Client: The site on this Chloroflexota signal peptidase I mixes greasy side chains with charges and amides. How can a nanobody cover the former without burying the latter unpartnered?

The target: MNNLLLFIKQFRLFNISGQSMLPILSDGDVVITTSRIDFFQRGSIIVFTHNSNKEILFVKRIIGLPTEILNCNESFENIIIDSDEIFVLGDNQLDSFDSRKYGPIKMDQVLGKIIFRVWPLNKFGLIK

The starting nanobody: EVQLVESGGGLVQAGGSLRLSCVASGIDYNFEYAAWYRQPPGNERDWVATIYDDELYYADSVKGRFTVSRDNAKNTLYLQMNSLEPEDTATYYCWDMGPIIWGQGTLVTVSS

Consultant: Each mutation to the binder tests that balance. Structures and outcomes alike come from prediction, with no experiment to confirm them. Numbering is sequential along each chain, without an antibody scheme.

Client: Round 1 is Y33K/M97W. In CDR1, Y33 touches target R61 and hydrogen-bonds to D91; in CDR3, M97 lies against target R61 and I63.

Consultant: The pair is predicted to bind worse, and its placement is uncertain. Lysine may repel R61, or tryptophan may crowd the site.

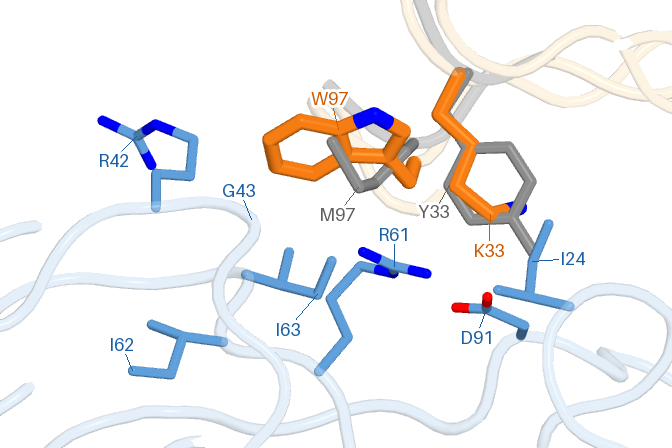
Y33K/M97W near target R61, I63 and D91, with old side chains gray, new ones orange and target residues blue. The close-ups each come from a single predicted structure, whose polar contacts are dashed; a bond that most other predictions lack is treated as absent in the text.

Client: Round 2 tries Y33K/Y52D. CDR2's Y52 contacts target I24 and R61, hydrogen-bonding to R61 and the K128 backbone.

Consultant: Predicted binding is far worse, with no reliable pose. Losing two rings probably costs more than the new charges could repay.

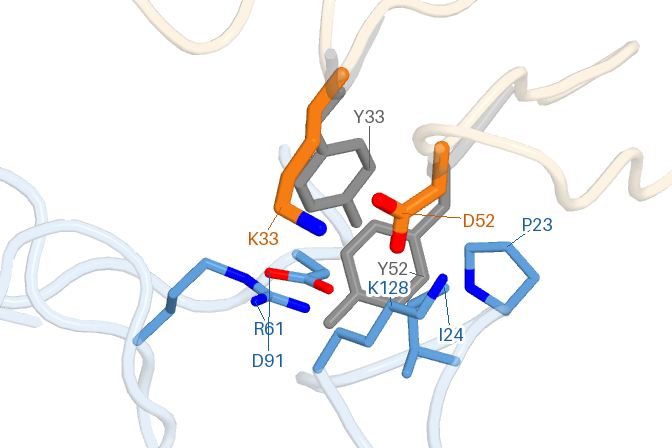
Y33K/Y52D near target I24, R61, D91 and K128.

Client: And Y57L in round 3? That CDR2 tyrosine covers target P23 and I24.

Consultant: It is predicted to bind worse. No dependable arrangement emerges, but a flat ring may suit proline better than branched leucine does.

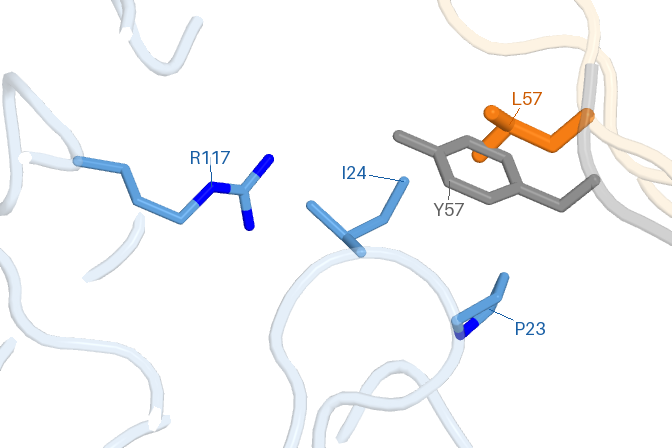
Y57L beside target P23 and I24.

Client: Round 4 is I100L, where CDR3 meets target I63, C72, F87 and L89.

Consultant: Predicted binding is about the same. Leucine trades F87 for target L70, suggesting this hydrophobic patch accepts either isomer. Isoleucine stays.

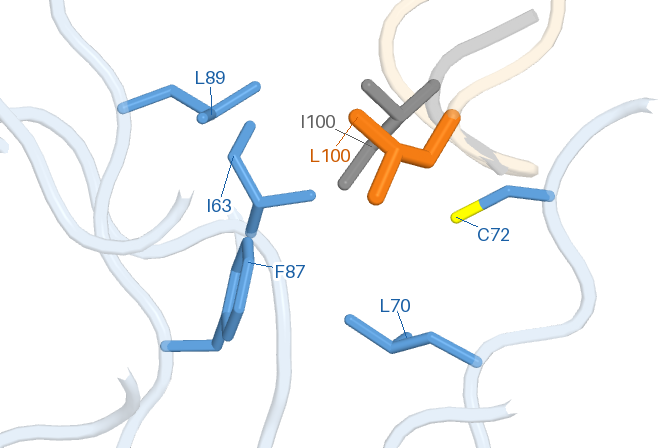
I100L among target I63, L70, C72, F87 and L89.

Client: Round 5 combines D53E/Y57N. CDR2's D53 forms a salt bridge with target K128, and Y57 covers target P23 and I24.

Consultant: This variant is predicted to bind worse and cannot be placed confidently. Glutamate keeps the charge, so I suspect the missing ring, though the pair cannot establish that.

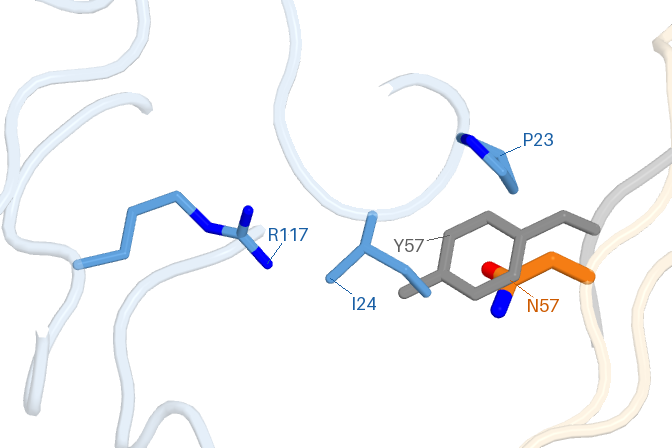
Y57N near target P23 and I24.

Client: What about I101L in round 6? This CDR3 residue rests on target N73.

Consultant: The prediction is essentially unchanged. Leucine keeps that contact, as a similar side chain might, and binder D53 adds packing against target K128. The starting design remains the current lead.

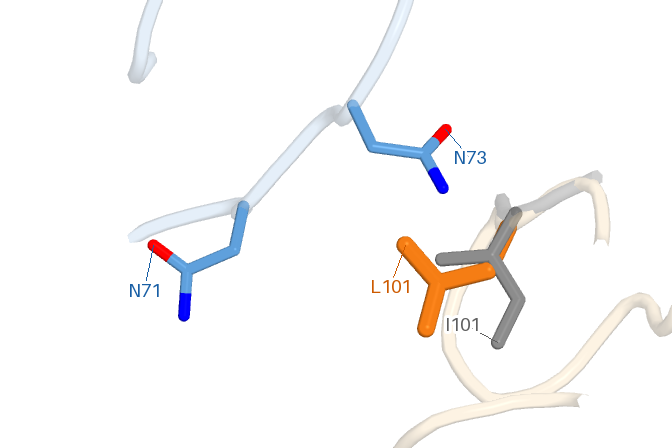
I101L beside target N71 and N73.

Client: Round 7 brings D54W/P99R. CDR2's D54 has no consistent partner, and CDR3's P99 only grazes target N71 and C72.

Consultant: Together they are predicted to bind better, and both enter the current lead. W54 has no regular partner either and R99 just brushes N71, but binder M97 now reaches target L89. CDR3 may settle differently; neither mutation can be credited alone.

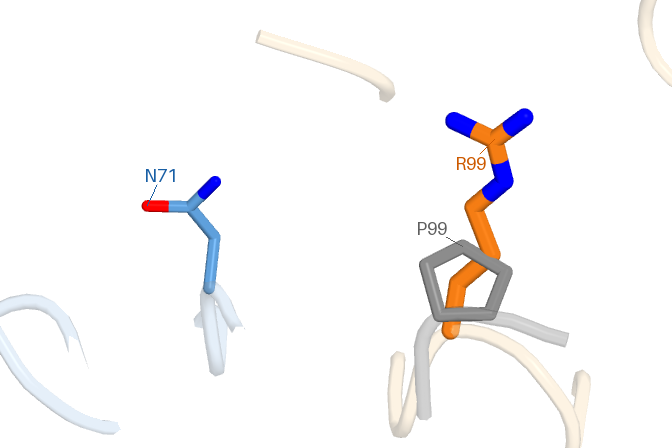
P99R beside target N71.

Client: Round 8 puts I101Q at the contact with target N73.

Consultant: Against the current lead, it is predicted to bind worse. Glutamine touches target C72 and N73, but binder M97 and I100 both lose target L89. It may draw the loop off the hydrophobic patch.

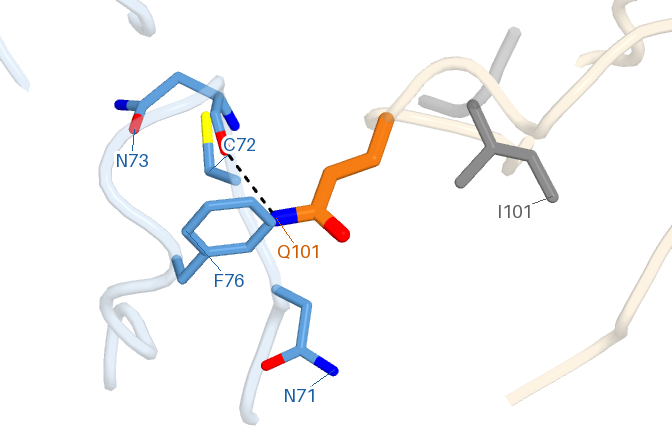
Y-shaped amide of I101Q near target C72 and N73.

Client: Round 9 is Y33N alone, replacing the ring against target R61 and D91.

Consultant: The model predicts far worse binding and offers no trustworthy pose. Asparagine can hydrogen-bond, but probably lacks tyrosine's reach and broad face.

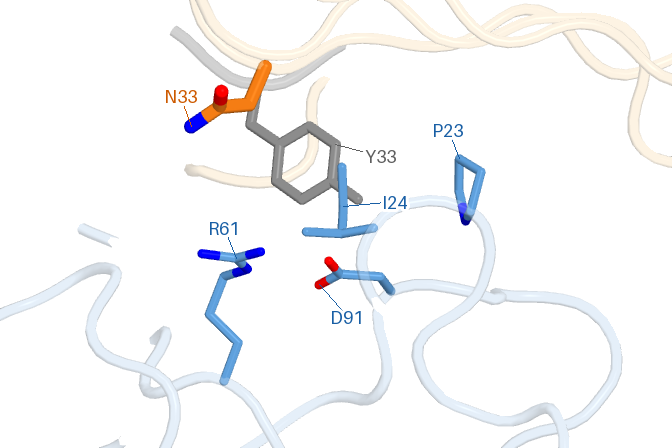
Y33N near target R61 and D91.

Client: In round 10, W95I replaces the CDR3 tryptophan lying on target Q93.

Consultant: Binding is predicted to be worse. Isoleucine keeps Q93, but binder M97 shifts there from target I63 and L89, and binder I101 loses target N73. The large ring may brace CDR3.

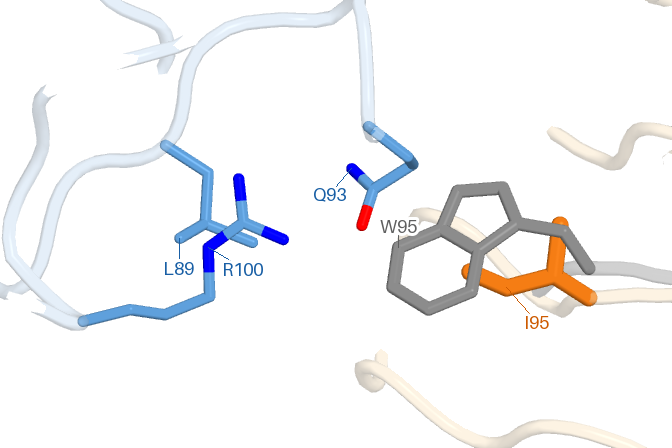
W95I near target L89 and Q93.

Client: Round 11 tries I100F against target I63, C72, F87 and L89.

Consultant: It is predicted to bind worse. Phenylalanine keeps all four and adds target R100, while binder R45 gains a salt bridge to target E74. Those gains don't explain the result; the ring may fit awkwardly.

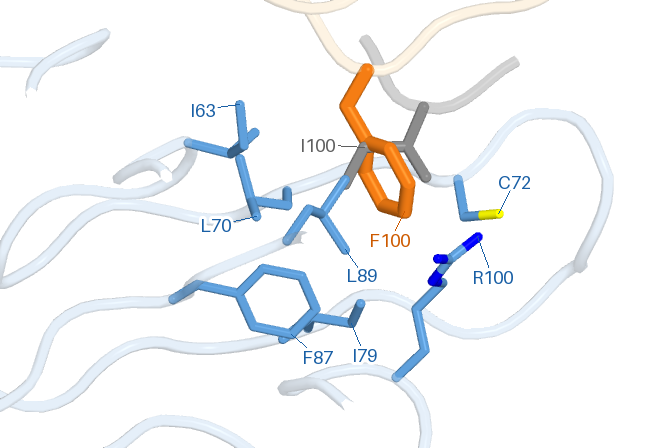
I100F among target I63, F87, L89 and R100.

Client: Round 12 returns to I101L at target N73, now alongside D54W/P99R.

Consultant: Here it is predicted to bind better, and it joins the current lead. Leucine still touches N73, and binder Y52 gains packing on target K128. That explains little, but the contrast with round 6 suggests that the surrounding sequence matters.

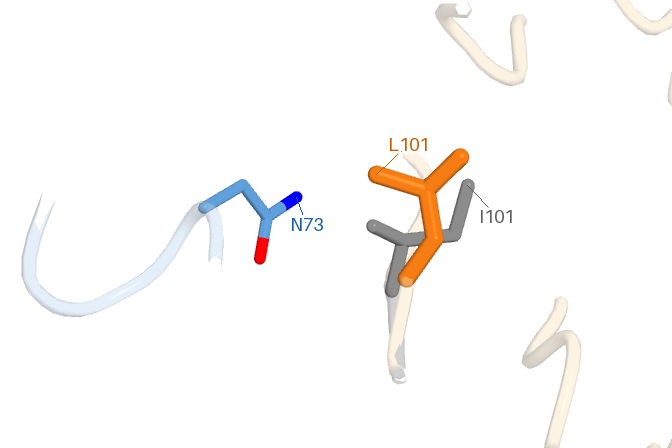
I101L beside target N73.

Client: Round 13 is Y52H. The tyrosine now touches target I24, R61 and K128, with a hydrogen bond to R61.

Consultant: Histidine is predicted to bind worse. It keeps I24 and the hydrogen bond but loses packing on R61 and K128, so ring size probably counts.

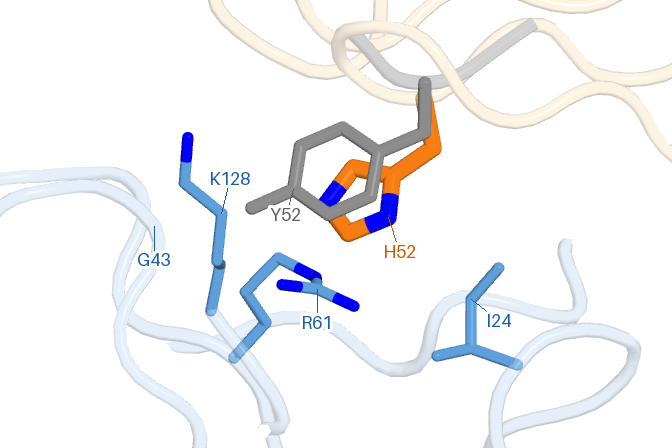
Y52H near target I24, R61 and K128.

Client: Round 14 makes Y52I/Y57I, at the two tyrosines spanning target P23, I24, R61 and K128.

Consultant: Far worse binding is predicted. The isoleucines retain P23, I24 and R61, but the K128 contact and the hydrogen bond to R61 vanish. Binder I100 also loses target I63, and binder W102 its backbone hydrogen bond to target N73. Hydrophobicity alone seems insufficient.

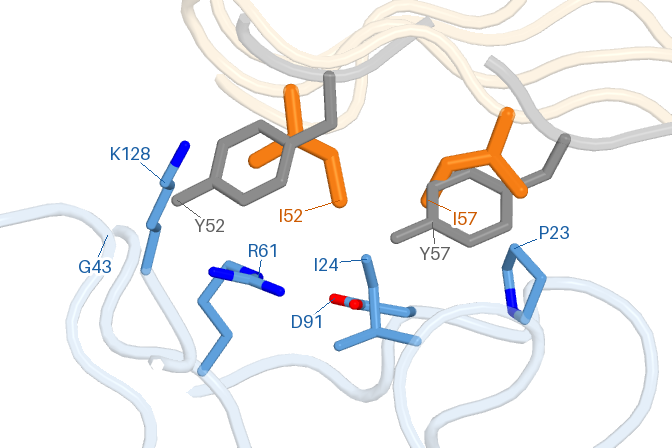
Y52I/Y57I near target P23, I24 and R61.

Client: Round 15 is Y33R/W95N. Y33 meets target R61 and D91; W95 touches target L89 and Q93.

Consultant: The combination is predicted to bind worse. N95 hydrogen-bonds to Q93 but gives up packing, and binder Y37 loses Q93. R33 puts a positive charge beside R61, which is probably unfavorable, though either mutation could be responsible.

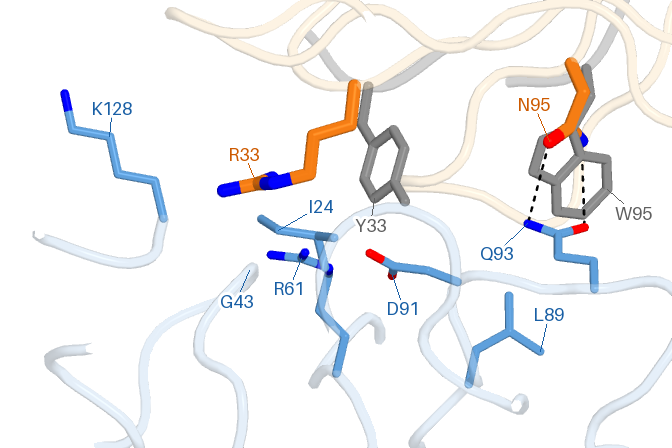
Y33R/W95N near target R61, D91 and Q93.

Client: Round 16 tries M97D/I100E. Both original residues contact target I63 and L89, and I100 also touches F87.

Consultant: This pair is predicted to bind far worse, with no convincing placement. Carboxylates would likely shed water against that greasy patch without finding a compensating partner.

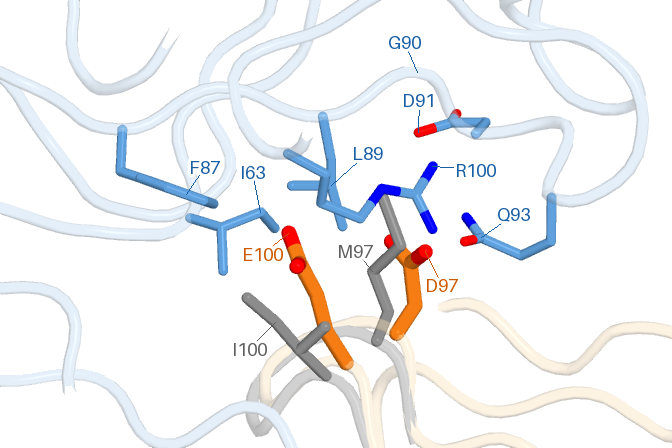
M97D/I100E, overlaid on the earlier design's pose, near target I63, F87 and L89.

Client: Round 17 is D53P. The aspartate lies against target K128 and forms a salt bridge with it.

Consultant: It is predicted to bind far better and becomes the current lead. Proline has no lasting target contact. Binder Y52 gains target P23 and D91, hydrogen-bonding to D91 instead of R61 and leaving K128. Proline may shape CDR2 so the tyrosine sits better, outweighing the salt bridge.

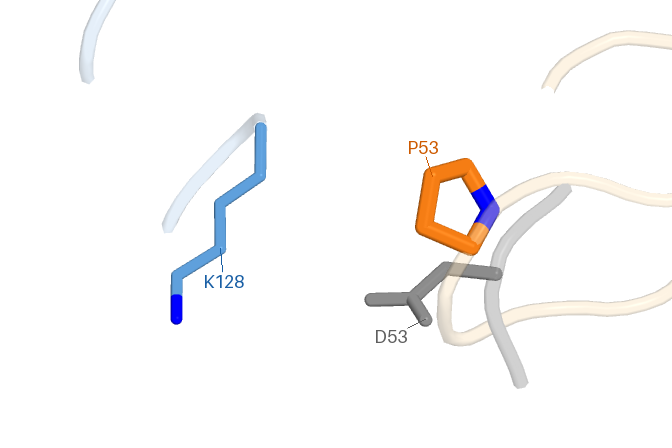
D53P near target K128.

Client: Which design comes out best overall?

Consultant: The one carrying D53P/D54W/P99R/I101L. It is predicted to bind far better than the start, and its modelled interface is confident.

Its sequence: EVQLVESGGGLVQAGGSLRLSCVASGIDYNFEYAAWYRQPPGNERDWVATIYPWELYYADSVKGRFTVSRDNAKNTLYLQMNSLEPEDTATYYCWDMGRILWGQGTLVTVSS

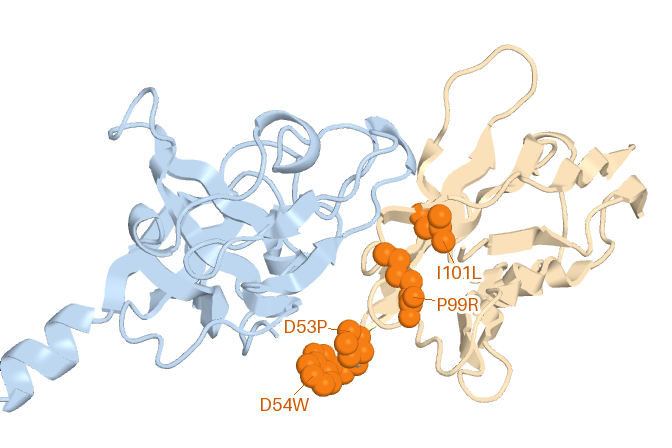
The whole final complex, with the target pale blue, the binder pale orange and side chains differing from the start as orange spheres.

Client: So what does this target want from a binder?

Consultant: The predictions favor tyrosines at binder positions 33, 52 and 57. Y33 covers target G43 and R61, Y52 spans target P23, I24 and R61 while hydrogen-bonding to D91, and Y57 rests on P23. In the same CDR2 loop, they favor proline at 53, with W54 now against target K128.

In CDR3, they favor flexible, nonpolar M97 and a midsized aliphatic residue at 100 over the target's I63, F87 and L89 patch, bulky W95 on target Q93, and leucine at 101 against target N73. Framework residues complete the surface: Y37, R45 and W102 meet target Q93 or L94, while W47 and T50 meet P23.

The predictions argue against replacing those tyrosines or W95, putting phenylalanine at 100 or glutamine at 101, and, judging from paired mutations, placing positive charge beside target R61 or acids on the hydrophobic patch.